Researcher: The target is a DUF4019 domain-containing protein from Vogesella, possibly just one domain of it, and the binder is a 76-residue minibinder.

Target sequence: MPDTFFDRANDHWQQYTLPWLAQLDAGHHAGCWHTAAASLQQAITLADWQAALQALPPRQLRQLLACQHYRQPPAAAPCWVYQCISGNDEHAHRQETLTLQQQADGSWQVAGYFVHSADEQQG

Starting binder: MSERPSLAEIERELRRLARRYGLTLTVREEGGITAFILRADDLSSALIGNPANPPTYRQAYQVAYDTYRRVEAARR

Backbone model:
């Protein structure tokens, strides 16, 4: 039988994840925080969120590197985790990890956002 | 620089890691993109292979290991 996992991942990435990232890239950092899942808001204050994002260069030309789907995680709502890479052909490539979590109304909200340094990417 | 393995080299490494971690590897190609799908139980992960910008061995290891750790946690 055909495996639909990758098709579903692409659809979800484009429908829910890319619009949030476009808001981030447009500099609407407070809006990103206010529309994020409660778990993200509990993990970082708005002020710290804005300060951290102001310290990072804008990201462009994202390519999806990896995705994970947790249909029945223990004691948690379903989530998708995406890893994408951005930058050019230099050593300064950056990897981002996004976690999206399904809400009770069936919508998806970003529950985690992390930018990896070049050192972390090499291990 | 030759720090970027071919997609064939990535597939070989992922088959080795999948055997080590008890995961199933499925490889799908669509539109010039390769998806390396790792599975166990209700967890699915994909590493995306674009021949113009293939993943590194480190990235392949991280995806396989993260999948393994989450499967282990879910089985507890």
């Amino acid at each position: 039988m055909p495996d639909t996992f990758f098709d579903r991942a692409n659809d979800h990435w484009q429908q829910y994840t890319l619009p949030w990232l476009a808001q981030l890239d447009a500099g609407h950092h407070a809006g990103c925080w206010h529309t994020a899942a409660a778990s993200l808001q509990q993990a970082i204050t708005l002020a710290d969120w804005q300060a951290a994002l102001q310290a990072l260069p804008p990201r462009q030309l994202r390519q999806l590197l990896a995705c994970q789907h947790y249909r029945q995680p223990p004691a948690a709502a379903p989530c998708w985790v995406y890893q994408c890479i951005s930058g050019n052909d230099e050593h300064a490539h950056r990897q981002e990890t996004l976690t999206l979590q399904q809400q009770a109304d069936g919508s998806w909200q970003v529950a985690g956002y992390f930018v990896h340094s070049a050192d972390e990417q090499q291990g | 620089m030759s720090e970027r393995p071919s997609l064939a080299e990535i597939e070989r490494e992922l088959r080795r890691l999948a055997r080590r971690y008890g995961l199933t590897l499925t490889v799908r190609e669509e539109g010039g993109i390769t998806a390396f799908i790792l599975r166990a139980d209700d967890l699915s992960s994909a590493l995306i292979g674009n021949p113009a910008n293939p993943p590194t061995y480190r990235q392949a290891y991280q995806v396989a290991y993260d999948t393994y750790r989450r499967v282990e946690a879910a089985r507890r």

Where does the binder sit?

Modeller: Its third strand pairs with a target strand through backbone hydrogen bonds to L65, C67 and H69, while its sheet meets the target's N-terminal helix around F5 and F6. Every structure here is computed, and each gain, loss or tie is likewise an estimate, not a measurement.

Researcher: In the binder's second strand, I37 rests against target F5. What does I37F do?

Modeller: It is predicted to diminish binding, and the variant has no reliable docked position. The larger ring may not fit beside F5.

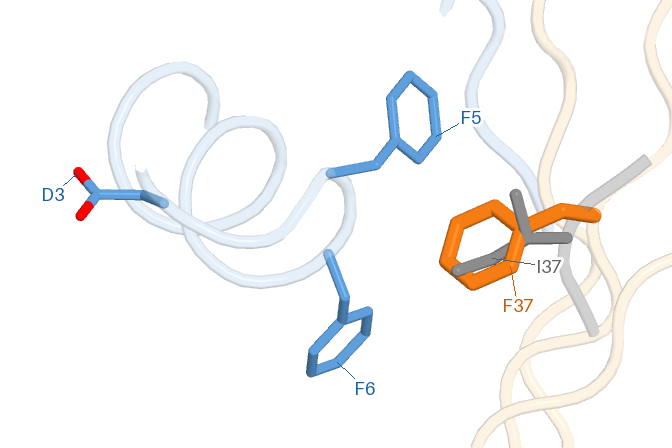
I37F near target D3, F5 and F6, with the old side chain in gray, the new one in orange and target residues in blue. Only one of the repeated predictions is pictured each time, with dashes for its possible hydrogen bonds; only those that persist from model to model count as bonds in the text.

Researcher: What about L47M+A74W? Binder L47, in the third strand, touches target L65, and A74, in the second helix, grazes target P74.

Modeller: The pair is inferior by the score. The binder's placement becomes uncertain, so neither mutation can be singled out.

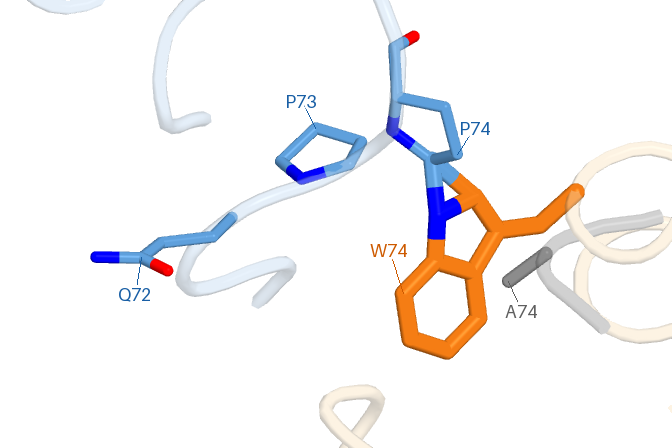
A74W beside target Q72, P73 and P74.

Researcher: Binder I48 lies against target F6, L64, L65 and A66, and its backbone bonds to L65. How does I48T fare?

Modeller: This mutation is predicted to destabilize the complex, leaving no trustworthy arrangement. Threonine suits a strand, but it is smaller and polar, and probably covers this hydrophobic patch poorly.

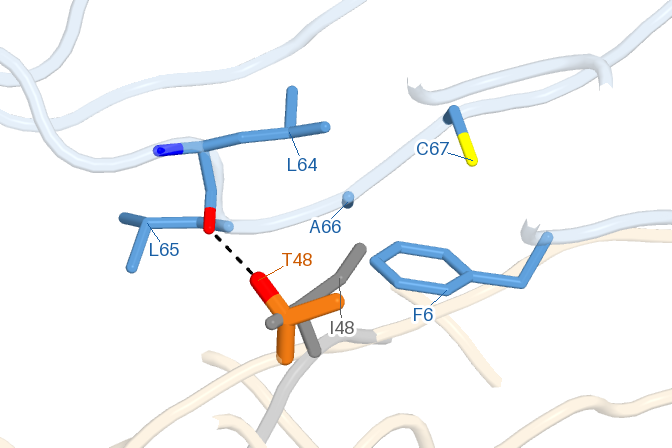
I48T with target F6 and L64 through C67.

Researcher: R28, in the binder's first strand, contacts target D3, and Q59, in its second helix, contacts target L65. And R28Y+Q59S?

Modeller: Together they are predicted to be harmful, with no dependable docking. Losing a positive charge near D3 could matter, as could shortening the side chain over L65.

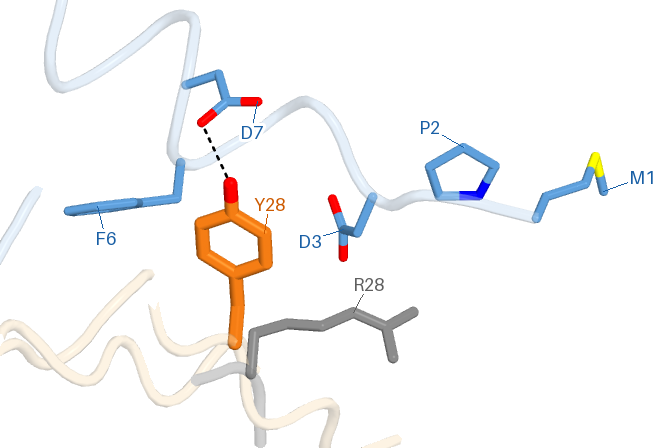
R28Y near target D3, F6 and D7.

Researcher: Take S45K+Q59R. Binder S45, in the third strand, hydrogen-bonds to target Q68, and Q59 again starts against L65.

Modeller: Predicted binding falls, and the binder has no well-defined position. Two long, positive side chains may crowd the target strand, though their effects can't be separated.

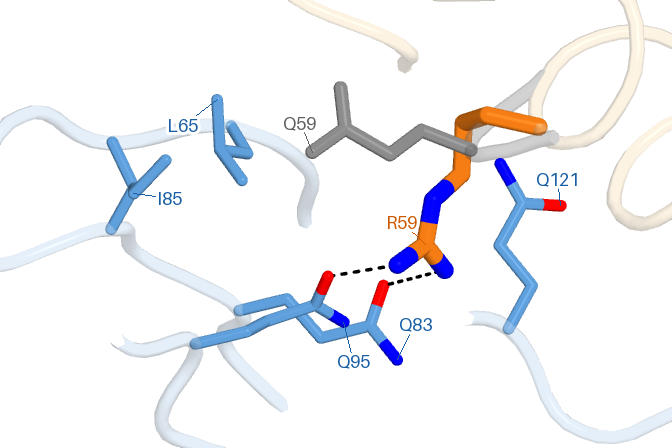
Q59R among target L65, Q83 and I85.

Researcher: R70, in the binder's second helix, leans on the target's Y70 and hydrogen-bonds to it. What happens with R70H?

Modeller: It is predicted to be harmless, with no clear gain, so the parent sequence stays. Histidine keeps the contact with Y70 without the hydrogen bond, suggesting that bond is dispensable.

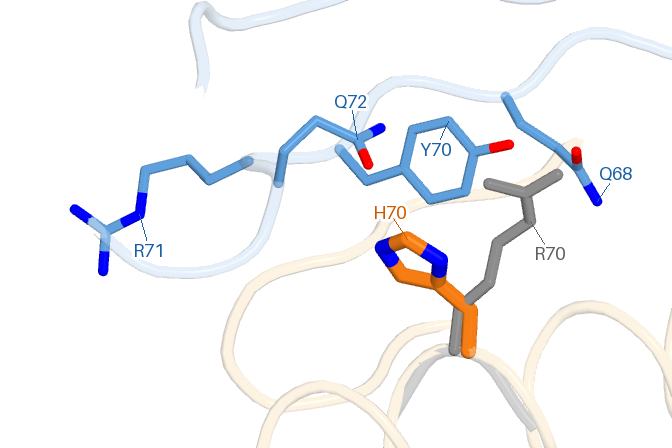
R70H near target Q68, Y70 and R71.

Researcher: In the same helix, binder R58 touches Q122 in the target's tail. What of R58S?

Modeller: It is inferior by the score and cannot be placed with confidence. Serine presumably cannot reach the tail, although that contact alone hardly explains the result.

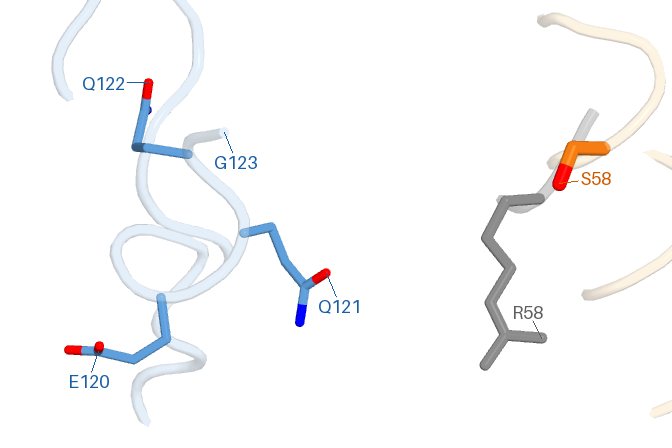
R58S beside target residues E120 through G123.

Researcher: Neither E30, in the binder's first strand, nor T56, in a loop, consistently touches the target. What does E30K+T56N give?

Modeller: The pair is predicted to boost binding and becomes the parent sequence. K30 forms a salt bridge with target D7, and N56 meets target G123. Replacing a negative charge with a positive one near an aspartate makes chemical sense, but the two mutations share the credit.

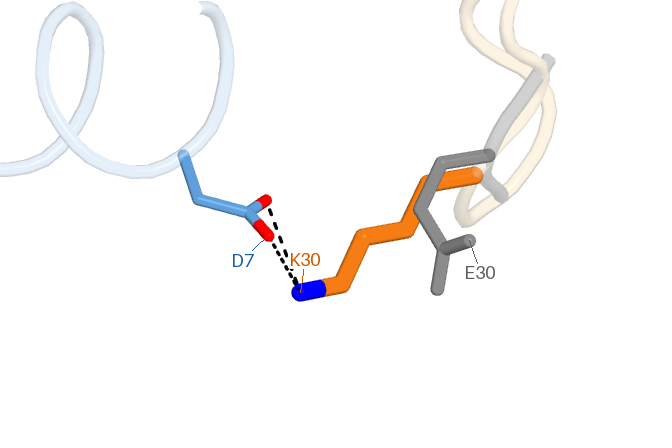
E30K with target D7.

Researcher: Now K30H+P55M. Binder K30 has that bridge to D7, and P55, in a loop, only brushes target L65.

Modeller: This variant is predicted to destabilize the complex severely, and its docking is unresolved. Histidine, shorter and mostly uncharged, would be a weak partner for D7, while removing proline may loosen the loop. Either could be responsible.

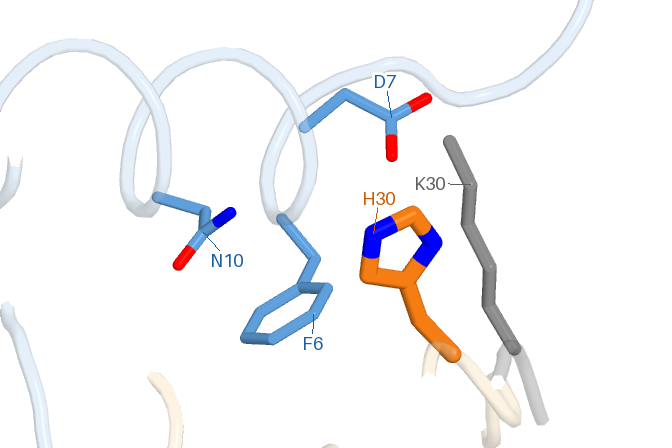
K30H near target F6, D7 and N10.

Researcher: Binder loop residue N50 grazes target Q63, and Q59 rests on target L65. How about N50S+Q59E?

Modeller: They are predicted to diminish binding. S50 makes no lasting contact, while E59 stays on L65. Binder I48 gains contact with target A66, but binder D42 loses its salt bridge to target R71, and N56 leaves G123. A charge beside hydrophobic L65 may be unwelcome, though that is not isolated here.

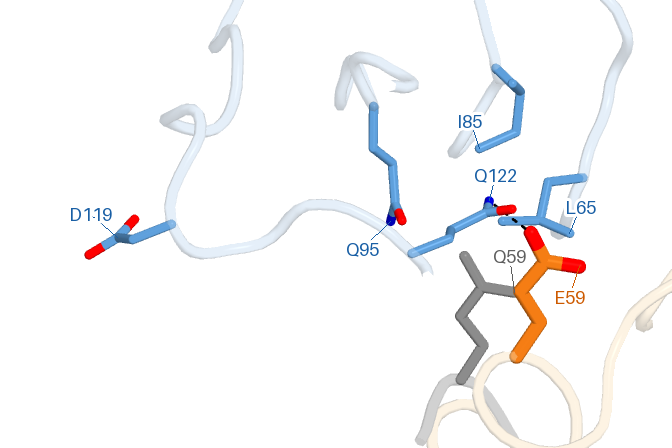
Q59E near target L65, I85 and D119.

Researcher: Consider N53D+D66M. In this parent sequence, binder loop residue N53 lightly touches target Q63, I85 and H93, while D66, in the second helix, has no persistent partner.

Modeller: The combination is inferior by the score. D53 only skims Q63, M66 only skims target Q68 and Q83, and N56 loses G123. Such faint contacts don't explain the decline.

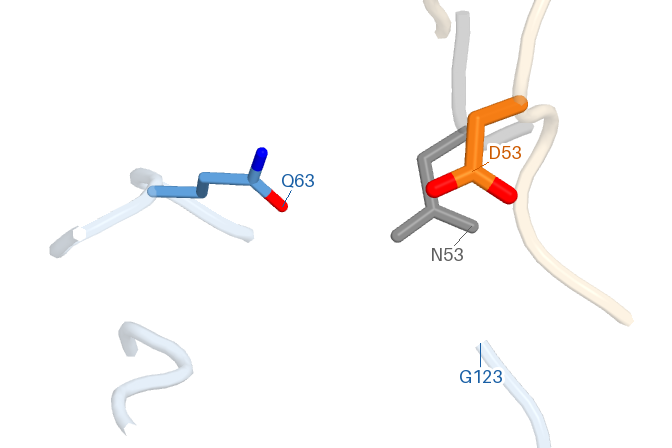
N53D near target Q63 and G123, with the old binder laid onto the new pose.

Researcher: And E3P+Q62E? Binder E3, near the N-terminus, and Q62, in the second helix, have no regular target contacts.

Modeller: Predicted binding is essentially unchanged, and the parent sequence is kept. Neither new residue engages the target. The contact between N56 and G123 disappears here too, so it probably counts for little.

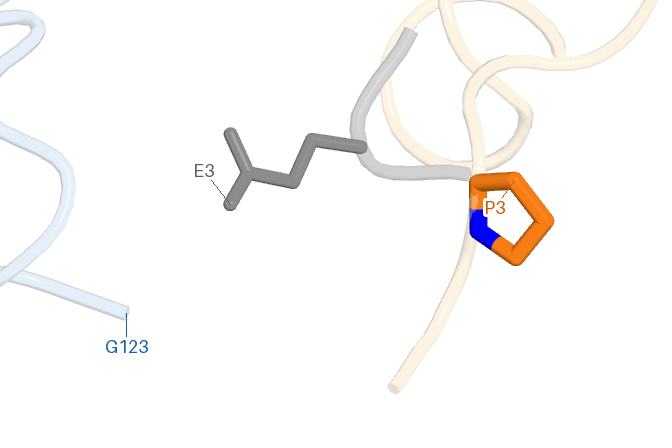
E3P with target G123.

Researcher: Binder S44, in the third strand, touches target F5 and pairs its backbone with H69. What does S44E do?

Modeller: It comes out about even by the score and isn't adopted. E44 keeps both interactions and adds a salt bridge to target R8, while N56 loses G123. The cost of drawing charged groups out of water may cancel the bridge's benefit.

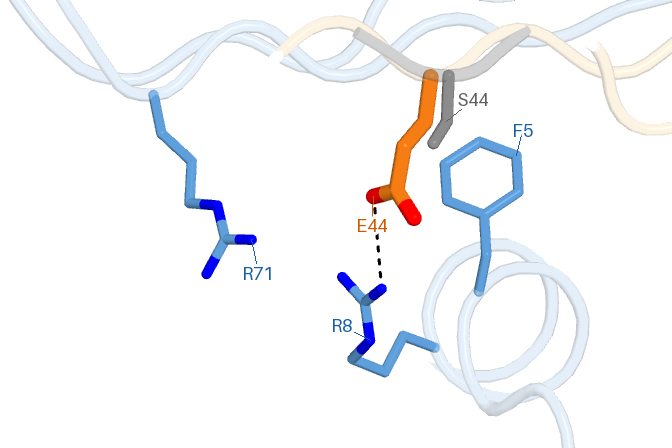
S44E with target F5, R8 and R71.

Researcher: R39, in the binder's second strand, here lies against target P2 and hydrogen-bonds to its backbone. What follows from R39S?

Modeller: The mutation is predicted to be harmful. S39 has no stable contact with the target, and N56 again leaves G123. Arginine's reach and charge likely suit the target's N-terminal stretch, which carries acidic D3.

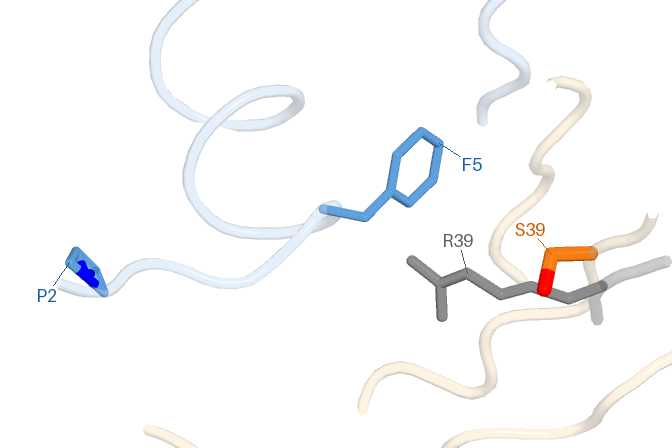
R39S near target P2 and F5.

Researcher: What about L47M alone? Binder L47 now only brushes target L65 and A66.

Modeller: It is predicted to diminish binding. M47 makes the same light contacts, and only the one between N56 and G123 goes, so the interface offers no clear explanation. Leucine might support the binder's own fold better.

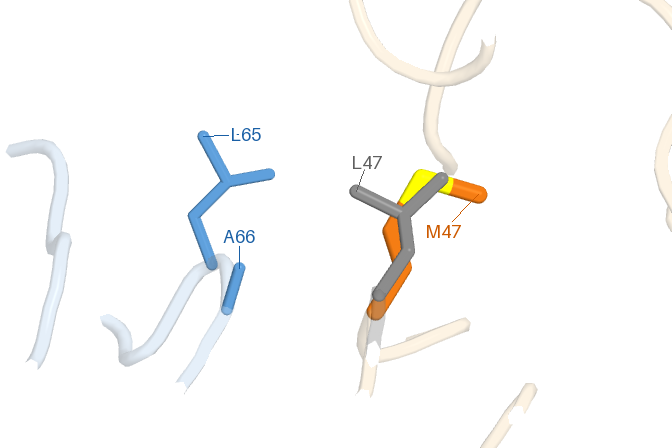
L47M beside target L65 and A66.

Researcher: Binder R70 currently rests on target Y70 and hydrogen-bonds to the backbone of H69. How does R70K fare?

Modeller: It is predicted to boost binding greatly, and joins E30K+T56N in the parent sequence. K70 stays against Y70 and now touches and hydrogen-bonds to target Q68. Binder S45 and D66 also gain hydrogen bonds to Q68, and L43 settles against it. This seems to outweigh losing the bridge from D42 to target R71 and the G123 contact. Lysine's compact tip may let this network assemble, whereas histidine kept only the Y70 contact.

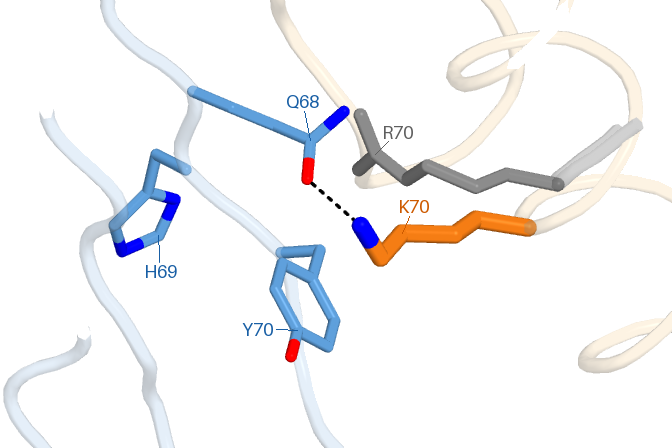
R70K with target Q68, H69 and Y70.

Researcher: On that parent sequence, what does S44E+I48Y do? Binder S44 still meets target F5 and H69, and I48 covers target F6, L64 and L65.

Modeller: The pair is inferior by the score. E44 bridges to target R8 and R71 but sits near the like-charged D3. Y48 keeps its backbone bond and lies along target L64 through C67, leaving F6, which binder K30 now touches. Binder L43 and S45 both lose Q68, which may be the real cost.

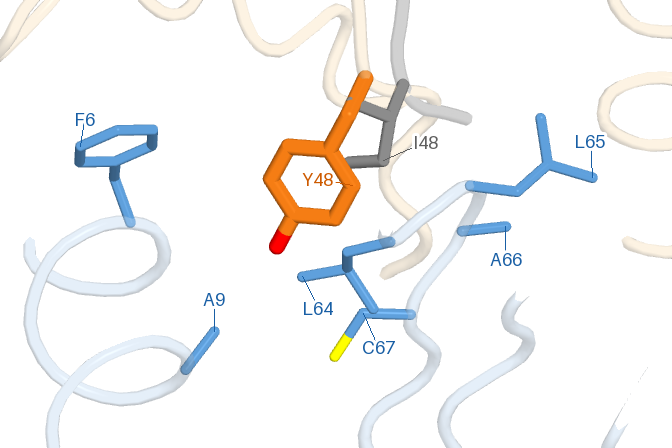
I48Y with target F6 and L64 through C67.

Researcher: And S44E by itself, replacing that same serine against F5 and H69, with K70 present?

Modeller: It is predicted to destabilize the complex sharply. E44 again bridges to R8 and R71 and lies close to D3. Target Q68 loses its hydrogen bond from S45 and its close fit with L43 and K70. S44E was neutral before that network formed, so it probably hurts by disturbing it. The milder loss with I48Y suggests tyrosine partly compensated.

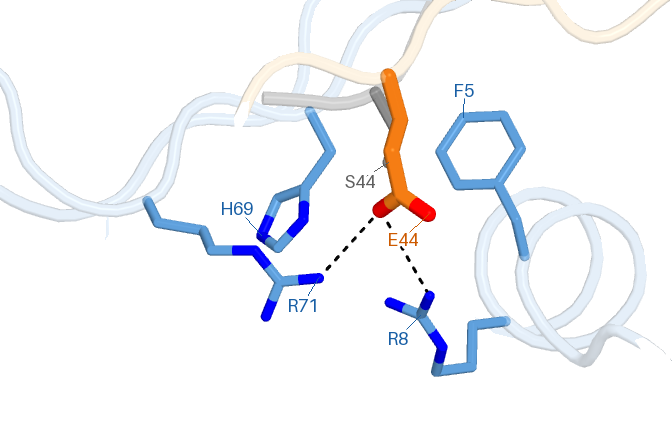
S44E near target F5, R8, H69 and R71.

Researcher: What about S44E+S45A? Binder S44 has those same contacts, and S45 touches and hydrogen-bonds to target Q68.

Modeller: This variant is far inferior by the score. E44 makes both salt bridges, and A45 touches Q68 but has no hydroxyl to bond with it. Binder D66 and K70 lose their hydrogen bonds to Q68, and L43 loses contact. No close approach to D3 appears this time, so disruption around Q68 is a more consistent explanation than repulsion.

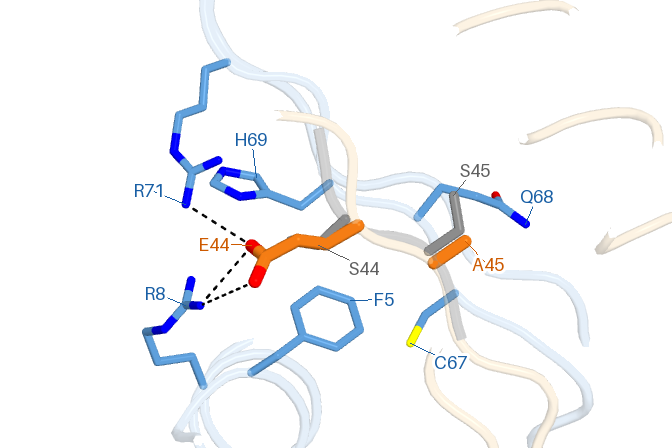
S44E+S45A with target F5, R8, Q68 and R71.

Researcher: Which design comes out best overall?

Modeller: The one carrying E30K+T56N+R70K. It is far superior to the start by the score, and its interface is predicted with confidence.

Final binder: MSERPSLAEIERELRRLARRYGLTLTVREKGGITAFILRADDLSSALIGNPANPPNYRQAYQVAYDTYRKVEAARR

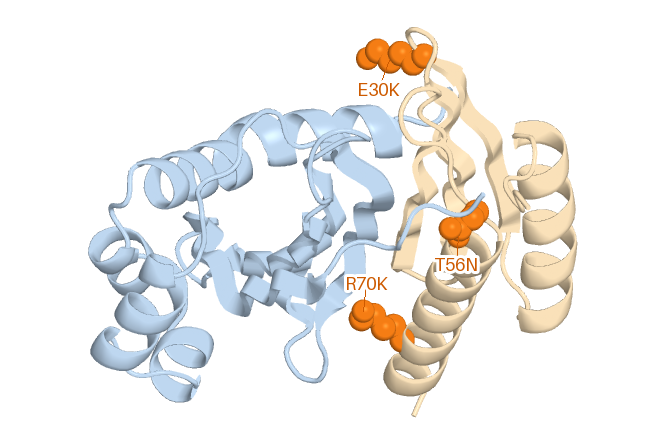
The whole final complex, with the target in pale blue, the binder in pale orange and side chains that differ from the start as orange spheres.

Researcher: So what does this target want from a binder?

Modeller: The predictions favor a strand whose positions 44, 46 and 48 pair with the backbone of target H69, C67 and L65. Beside it, target F5 and F6 are covered by aliphatic side chains: binder I33, A35, I37, A46 and I48. The acidic target residues D3 and D7 are matched by long, positive ones, R28, K30 and R39. Target Q68 is best surrounded by hydrogen-bonding partners, binder S45, D66 and especially K70, with L43 and K70 also resting on target Y70.

They disfavor phenylalanine at binder position 37, threonine at 48, methionine at 47, and trimming R39 or R58 to serine. They also disfavor glutamate at 44 once K70 is present, where extra salt bridges appear not to repay what is lost around Q68.